# Questions about a nanobody and a YceI family protein

The target, a YceI family protein from Actinomycetota: MSIEAGTHKLGPSNGSLQVKTGKEGAAAKMGHNLVLGVNSWEATVEGGDSPSISLTADPESVEVISGEGGAKPLSDKDKGEIKKSITKKVLGGSQITFRSTSVEDNGAQMLAKGDLSIAGKSNSVSVPLSVSGGKISGSLSLSQKDFAIKQFSTMMGALKVSDQVEVVFEGQV

The starting binder, a nanobody of 114 residues: DVQLQESGGGLVQAGGSLRLSCAASGSIDDFSLVGWWRQAPGKEREFVARIINGDDTKLADSVKGRFTISIDSAENTLALQMNRLKPEDTAVYYCFAFRFFEYWGQGTQVTVSS

Residues are numbered sequentially along each chain, rather than by an antibody scheme. The target site offers nonpolar side chains, including Met30, Ile82, Phe152, Met155, Met156 and Leu159. It also has a loop from Ala71 to Ser75, carrying the positive Lys72, and a helix carrying the negative Asp78 and Glu81.

The nanobody meets this surface with its three variable loops, CDR1, CDR2 and CDR3, and part of its framework. Every structure and effect described here is predicted, and none rests on a binding measurement. Each mutant is made from the incumbent, the best design so far, and compared with it.

## Asparagine 53 to aspartate

Q: In CDR2, Asn53 hydrogen bonds to the backbone of target Ala71. What happens on changing asparagine 53 to aspartate?

A: Computed binding goes down, and the starting design stays. The mutant cannot be placed reliably on the target. Aspartate has a similar shape but lacks the amide's hydrogen bond donor, which the target backbone may need.

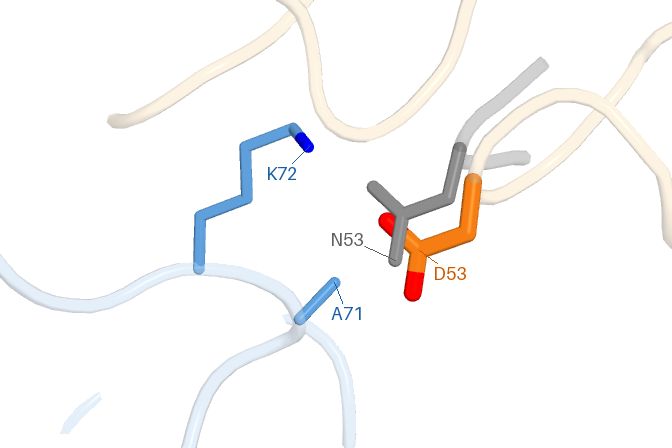
Asparagine 53 to aspartate, with the old side chain in gray, the new one in orange, and target Ala71 and Lys72 in blue. Dashes in these pictures mark polar contacts in a single prediction; only those that persist from model to model count as bonds in the text.

## Phenylalanine 96 to leucine

Q: Phe96 in CDR3 rests against target Met155. How does the design respond to changing phenylalanine 96 to leucine?

A: It ranks worse. Leu96 has no consistent contact with the target, probably because it is too short. The binder's Asp1 also comes near target Glu81, a possible source of repulsion.

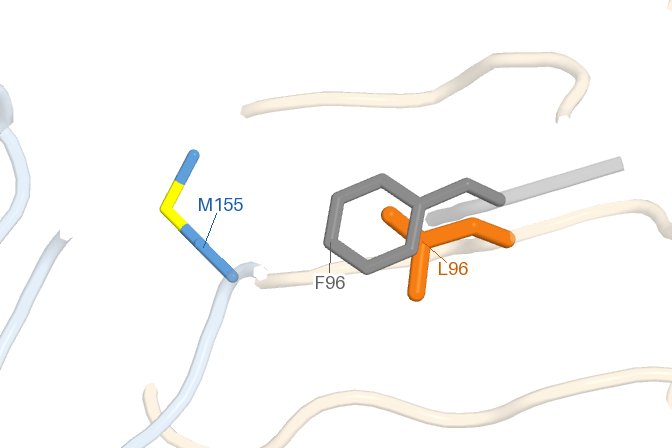
Phenylalanine 96 to leucine, beside target Met155.

## Phenylalanine 101 to glutamine

Q: The ring of CDR3's Phe101 lies against target Glu81, Ile82, Ser85 and Phe152. What follows from changing phenylalanine 101 to glutamine?

A: The mutant is expected to be a weaker binder. Gln101 only grazes Glu81, Ser85 and Phe152, although the binder's Phe100 gains contact with target Asp78. A flexible polar side chain seems a poor substitute for a broad nonpolar face.

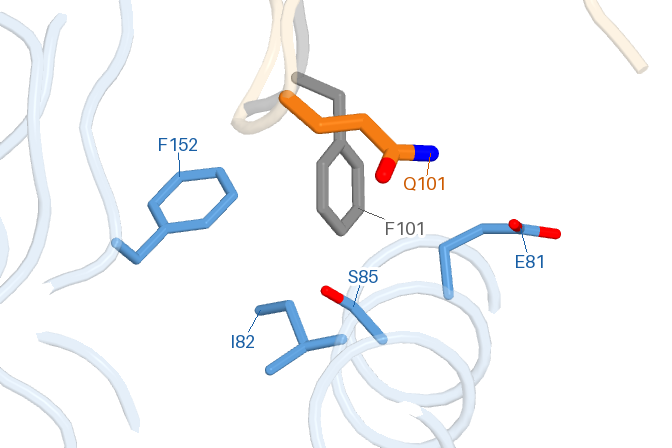
Phenylalanine 101 to glutamine, with target Glu81, Ile82, Ser85 and Phe152.

## Aspartate 30 to tyrosine, serine 32 to aspartate

Q: In CDR1, Asp30 brushes target Lys72 and Ser32 sits against it. What comes of changing aspartate 30 to tyrosine and serine 32 to aspartate?

A: Computed binding falls sharply, and no dependable complex emerges. An acid near a lysine sounds attractive, but a salt bridge needs suitable geometry. Either change could be responsible.

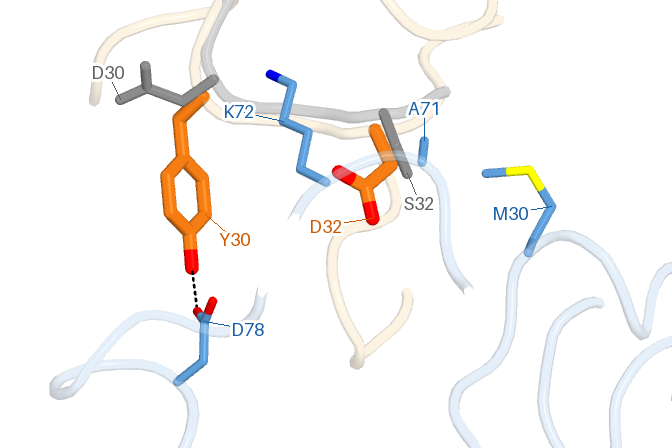
Aspartate 30 to tyrosine and serine 32 to aspartate, with target Met30, Ala71, Lys72 and Asp78.

## Serine 32 to threonine, phenylalanine 100 to tyrosine

Q: Ser32 contacts target Lys72, while Phe100 in CDR3 meets target His32, Leu34, Leu74 and Ile82. What if we change serine 32 to threonine and phenylalanine 100 to tyrosine?

A: This pair ranks worse. Thr32 touches target Ala71 as well as Lys72, but Tyr100 keeps only Ile82, and the binder's Asn53 loses its hydrogen bond. The added hydroxyl may fit badly in largely nonpolar surroundings, though its effect is not isolated.

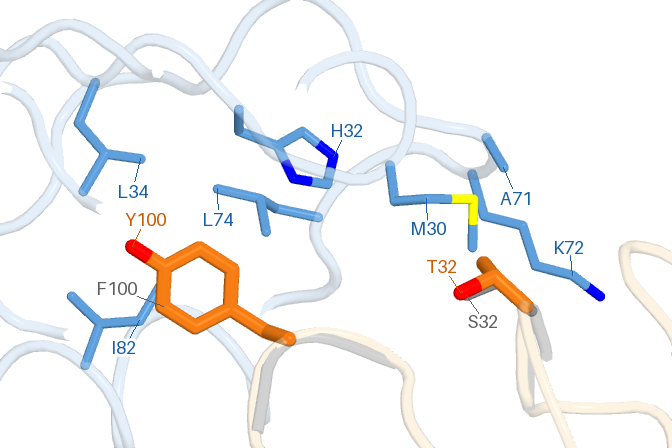
Serine 32 to threonine and phenylalanine 100 to tyrosine, with target His32, Leu34, Ala71, Lys72, Leu74 and Ile82.

## Isoleucine 52 and asparagine 53 to phenylalanine

Q: In CDR2, Ile52 lightly touches target Met30, and Asn53 bonds to target Ala71. How does changing both isoleucine 52 and asparagine 53 to phenylalanine turn out?

A: A much weaker binder is expected, and its position on the target is uncertain. Adjacent rings may crowd the loop, and phenylalanine cannot supply asparagine's side-chain hydrogen bond.

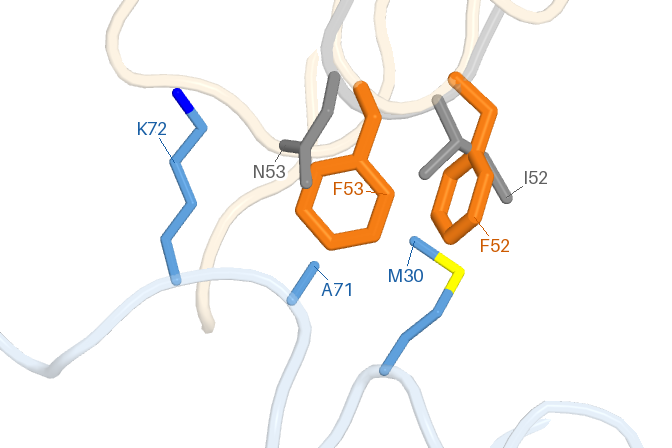
Isoleucine 52 and asparagine 53 to phenylalanine, near target Met30, Ala71 and Lys72.

## Leucine 33 to valine

Q: Leu33 in CDR1 leans on target Met30. What is the effect of changing leucine 33 to valine?

A: Computed binding drops. Val33 contacts both Met30 and Met155 of the target, but the binder's Ser32 leaves target Lys72. Valine branches closer to the backbone and may shift the loop, so an extra partner need not mean a better fit.

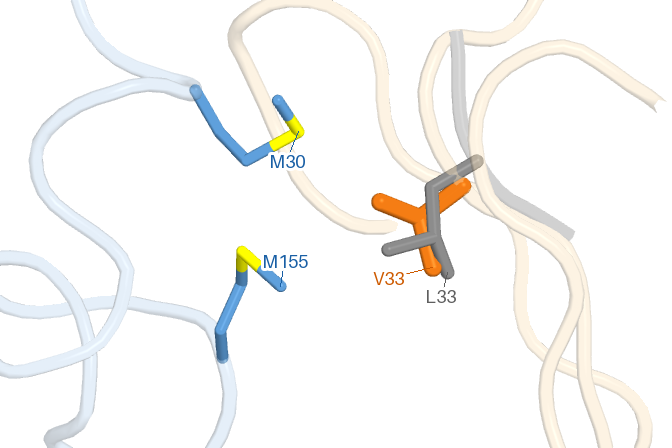
Leucine 33 to valine, with target Met30 and Met155.

## Leucine 33 to glycine, arginine 99 to threonine

Q: Leu33 touches target Met30. CDR3's Arg99 forms a salt bridge with target Asp78, bonds to the backbone of Pro73 and presses against the like-charged Lys72. What happens on changing leucine 33 to glycine and arginine 99 to threonine?

A: The mutant ranks far worse, leaving the starting design as the incumbent. No convincing bound arrangement is found. Removing leucine's nonpolar bulk is a plausible cause, but the changes cannot be separated.

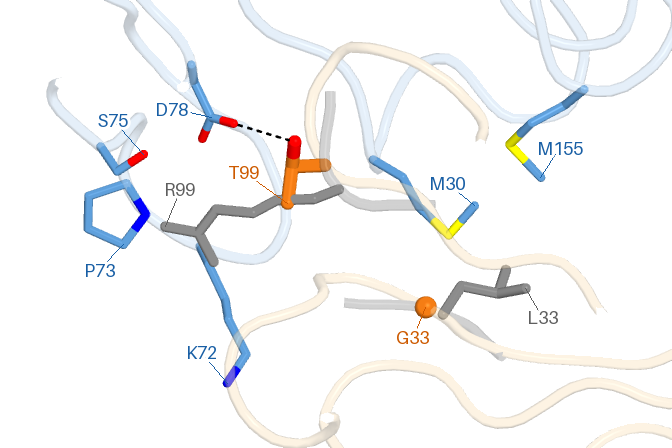
Leucine 33 to glycine and arginine 99 to threonine, with target Met30, Lys72, Pro73 and Asp78.

## Arginine 99 to glycine, phenylalanine 100 to valine

Q: Arg99 engages target Lys72, Pro73 and Asp78, and Phe100 meets target His32, Leu34, Leu74 and Ile82. What comes of changing arginine 99 to glycine and phenylalanine 100 to valine?

A: Computed binding goes up, and this mutant becomes the incumbent. Gly99 just brushes target Met30, while Val100 sits against target Asp78 and Ile82. The binder's Asp29 gains a backbone hydrogen bond to target Lys72, and framework Trp37 meets target Met156. Smaller residues may let the nanobody settle differently while relieving repulsion from Lys72, though neither change can be credited alone.

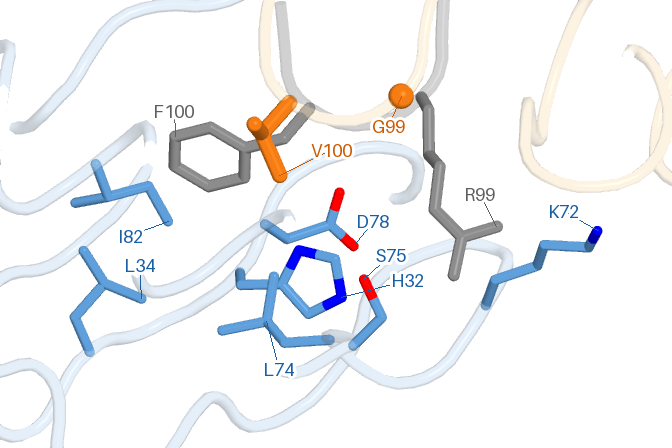
Arginine 99 to glycine and phenylalanine 100 to valine, with target His32, Leu34, Lys72, Leu74, Asp78 and Ile82.

## Phenylalanine 31 to threonine

Q: Phe31 in CDR1 makes only glancing contact with target Lys72. How does changing phenylalanine 31 to threonine fare?

A: It ranks worse. Thr31 makes a backbone hydrogen bond to Lys72, and framework Arg45 replaces Trp37 against target Met156. These contacts do not readily explain the loss; perhaps the ring supports the binder's own loop.

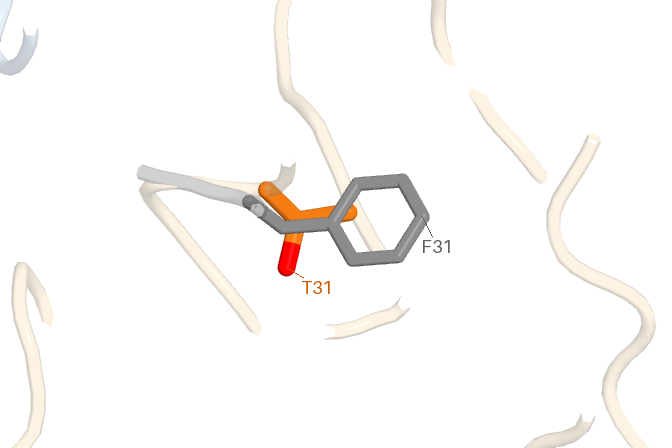
Phenylalanine 31 to threonine, with no target residue near enough to draw.

## Phenylalanine 98 to leucine, phenylalanine 101 to lysine

Q: CDR3's Phe98 nestles among target Met30, Thr154, Met155 and Leu159, while Phe101 lies on the helix bearing target Glu81. What if we change phenylalanine 98 to leucine and phenylalanine 101 to lysine?

A: Computed binding goes down steeply, with no trustworthy placement. Any attraction between lysine and Glu81 apparently cannot make up for losing both rings.

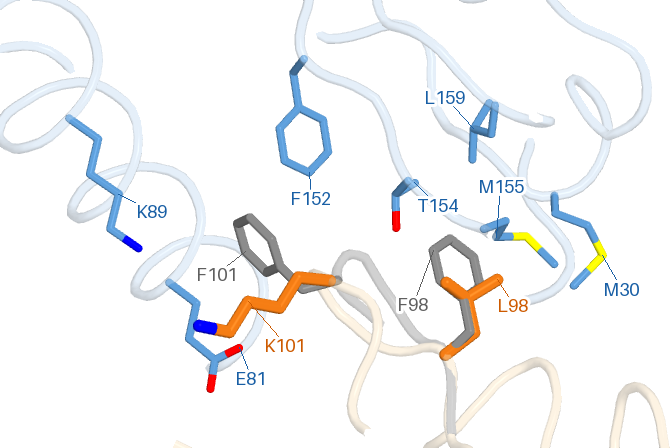
Phenylalanine 98 to leucine and phenylalanine 101 to lysine, laid onto the incumbent's pose, with target Met30, Glu81, Phe152 and Met155.

## Phenylalanine 98 to serine

Q: With Phe98 still among target Met30, Thr154, Met155 and Leu159, what does changing phenylalanine 98 to serine do by itself?

A: The mutant is expected to be a far weaker binder, and the complex cannot be modelled with confidence. Small, polar serine probably leaves this nonpolar hollow unfilled.

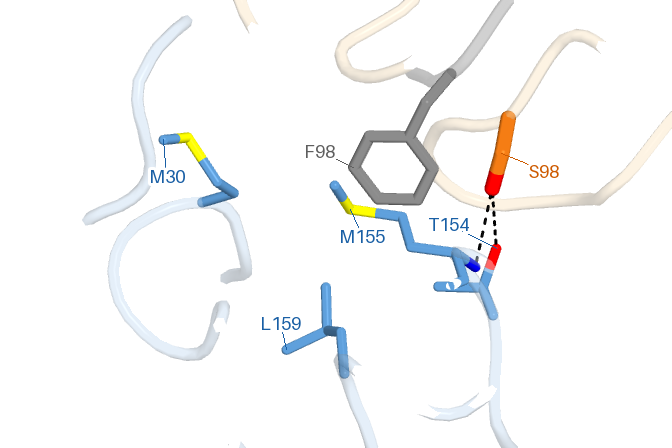
Phenylalanine 98 to serine, with target Met30, Thr154, Met155 and Leu159.

## Glutamate 102 to aspartate

Q: In the incumbent's CDR3, Glu102 hydrogen bonds to the backbone of target Met155 and Met156. What follows from changing glutamate 102 to aspartate?

A: The design ranks better, and the change is carried forward. Asp102 keeps those bonds and rests against target Thr154, while the binder's Phe96 regains contact with target Met155. The shorter side chain may hold this target loop closer, with less flexibility to give up.

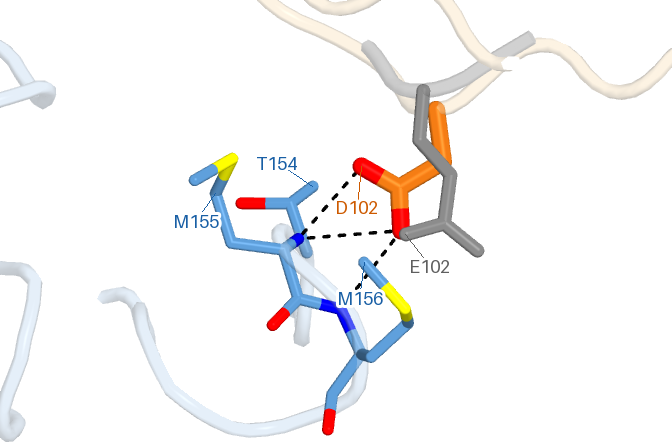
Glutamate 102 to aspartate, beside target Thr154, Met155 and Met156.

## Isoleucine 52 to phenylalanine, phenylalanine 98 to tyrosine

Q: Ile52 now rests on target Met30, which Phe98 also touches along with Thr154, Met155 and Leu159. What happens on changing isoleucine 52 to phenylalanine and phenylalanine 98 to tyrosine?

A: Computed binding falls a long way. Tyr98 keeps the same partners and Phe52 adds target Ala71, but the binder's Asn53 loses its bond to that residue. Crowding in CDR2, a hydroxyl in nonpolar surroundings, or both could be the cause.

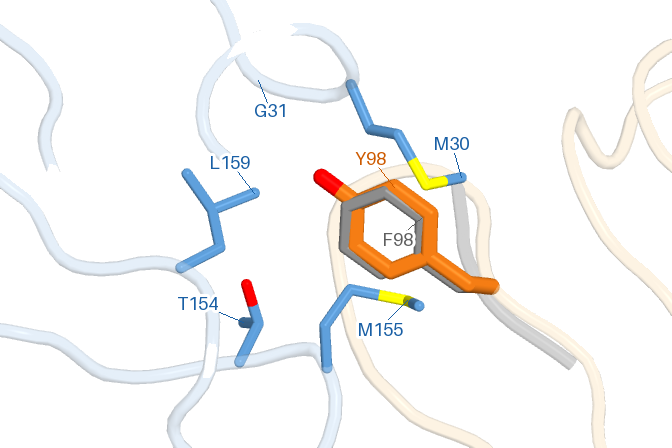
Phenylalanine 98 to tyrosine, with target Met30, Gly31, Thr154, Met155 and Leu159.

## Serine 32 to glycine, phenylalanine 101 to aspartate

Q: Ser32 contacts target Lys72, and Phe101 covers target Glu81, Ile82 and Ser85. How does changing serine 32 to glycine and phenylalanine 101 to aspartate turn out?

A: This mutant ranks much worse and finds no reliable position. Aspartate would replace a ring with a negative charge near Glu81, which seems unfavorable, and glycine may also loosen CDR1.

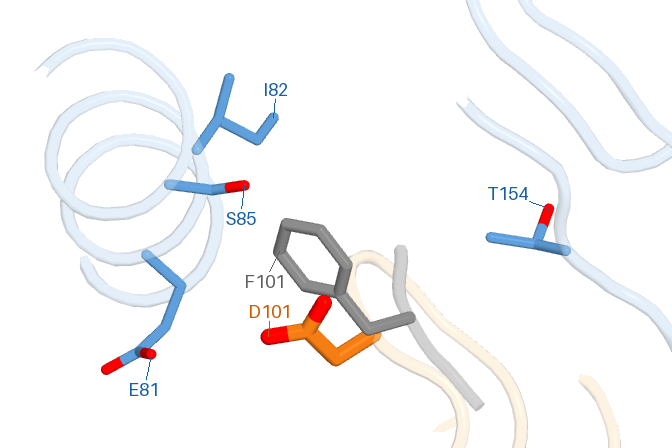
Phenylalanine 101 to aspartate, laid onto the incumbent's pose, with target Glu81, Ile82, Ser85 and Thr154.

## Phenylalanine 96 to tyrosine, glycine 99 to lysine

Q: Phe96 lies against target Met155 and Met156, while Gly99 has no lasting contact. What comes of changing phenylalanine 96 to tyrosine and glycine 99 to lysine?

A: A stronger binder is expected, and both changes enter the incumbent. Lys99 forms a salt bridge with target Asp78 and bonds to the backbone of Pro73, as arginine does in the starting design. Tyr96 only skims Met155, Ser32 leaves target Lys72, and Asp102 loses its bond to target Met156. The lysine's contacts plausibly outweigh these losses, although neither change is tested alone.

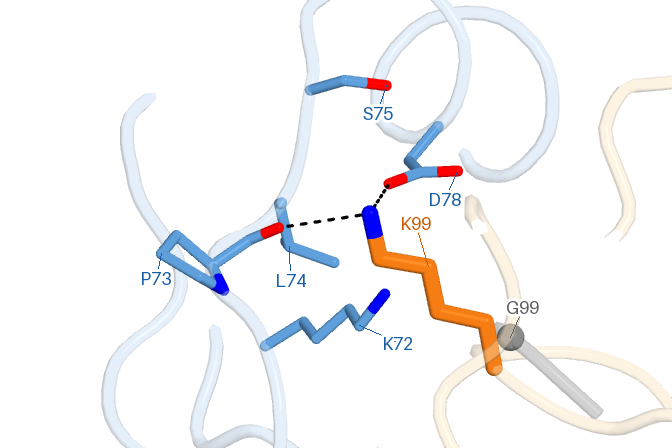
Glycine 99 to lysine, with target Lys72, Pro73, Leu74, Ser75 and Asp78.

## Isoleucine 52 to serine

Q: Ile52 still sits against target Met30. What is the effect of changing isoleucine 52 to serine?

A: Computed binding goes down. Ser52 makes no stable contact, and neighboring Asn53 loses both its bond to target Ala71 and its contact with Lys72. Isoleucine may therefore help position its neighbor as well as cover Met30.

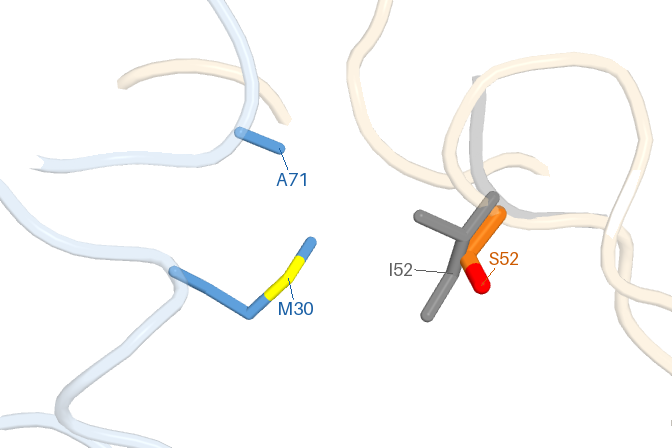
Isoleucine 52 to serine, near target Met30 and Ala71.

## Leucine 33 to isoleucine, lysine 99 to leucine

Q: Leu33 touches target Met30, and Lys99 engages target Pro73 and Asp78. What if we change leucine 33 to isoleucine and lysine 99 to leucine?

A: The pair ranks far worse, so the incumbent stands. Leu99 lies against target His32 and Lys72, without the salt bridge or hydrogen bond. Ile33 adds target Met155, and the binder's Ser32 replaces Asn53 in packing against target Ala71. The lost polar contacts may matter, as may branching near the backbone at position 33, as with valine.

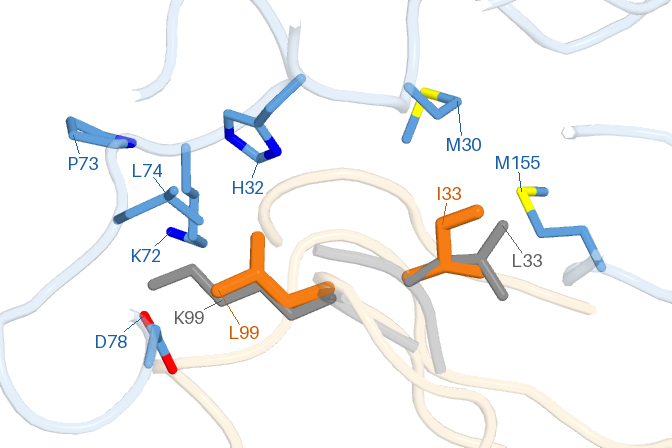
Leucine 33 to isoleucine and lysine 99 to leucine, with target Met30, His32, Lys72, Pro73, Asp78 and Met155.

## What this target wants from a binder

The best design overall: DVQLQESGGGLVQAGGSLRLSCAASGSIDDFSLVGWWRQAPGKEREFVARIINGDDTKLADSVKGRFTISIDSAENTLALQMNRLKPEDTAVYYCYAFKVFDYWGQGTQVTVSS

It ranks far better than the start and carries phenylalanine 96 to tyrosine, arginine 99 to lysine (by way of glycine), phenylalanine 100 to valine and glutamate 102 to aspartate, all in CDR3.

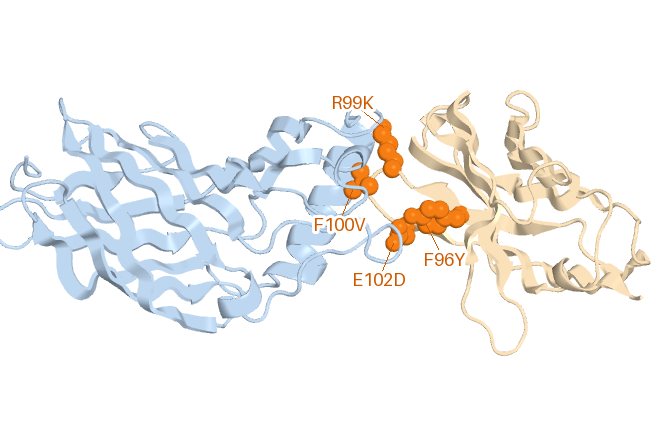
The final complex, with the target in pale blue, the binder in pale orange and side chains that differ from the start as orange spheres.

The predictions favor aromatic anchors in CDR3: Phe98 among target Met30, Met155 and Leu159, and Phe101 on the helix around target Ile82. They also favor a short acid at binder position 102, facing the backbone of target Met155. Lys99 paired with target Asp78, a compact Val100 and Tyr96 belong to the best combination, though each arrives with another change.

Outside CDR3, the predictions favor Leu33 and Ile52 against target Met30, the amide of Asn53 at target Ala71, and keeping Phe31. Framework Trp37 and Trp104 cover target Met156, but are never varied.

They disfavor polar or charged replacements for the anchor rings, leucine at 96, valine at 33, serine at 52 and aspartate at 53. Both mutants with phenylalanine at 52 also fare badly. A new contact is no guarantee of progress, since several mutants gain one while a neighbor loses its own.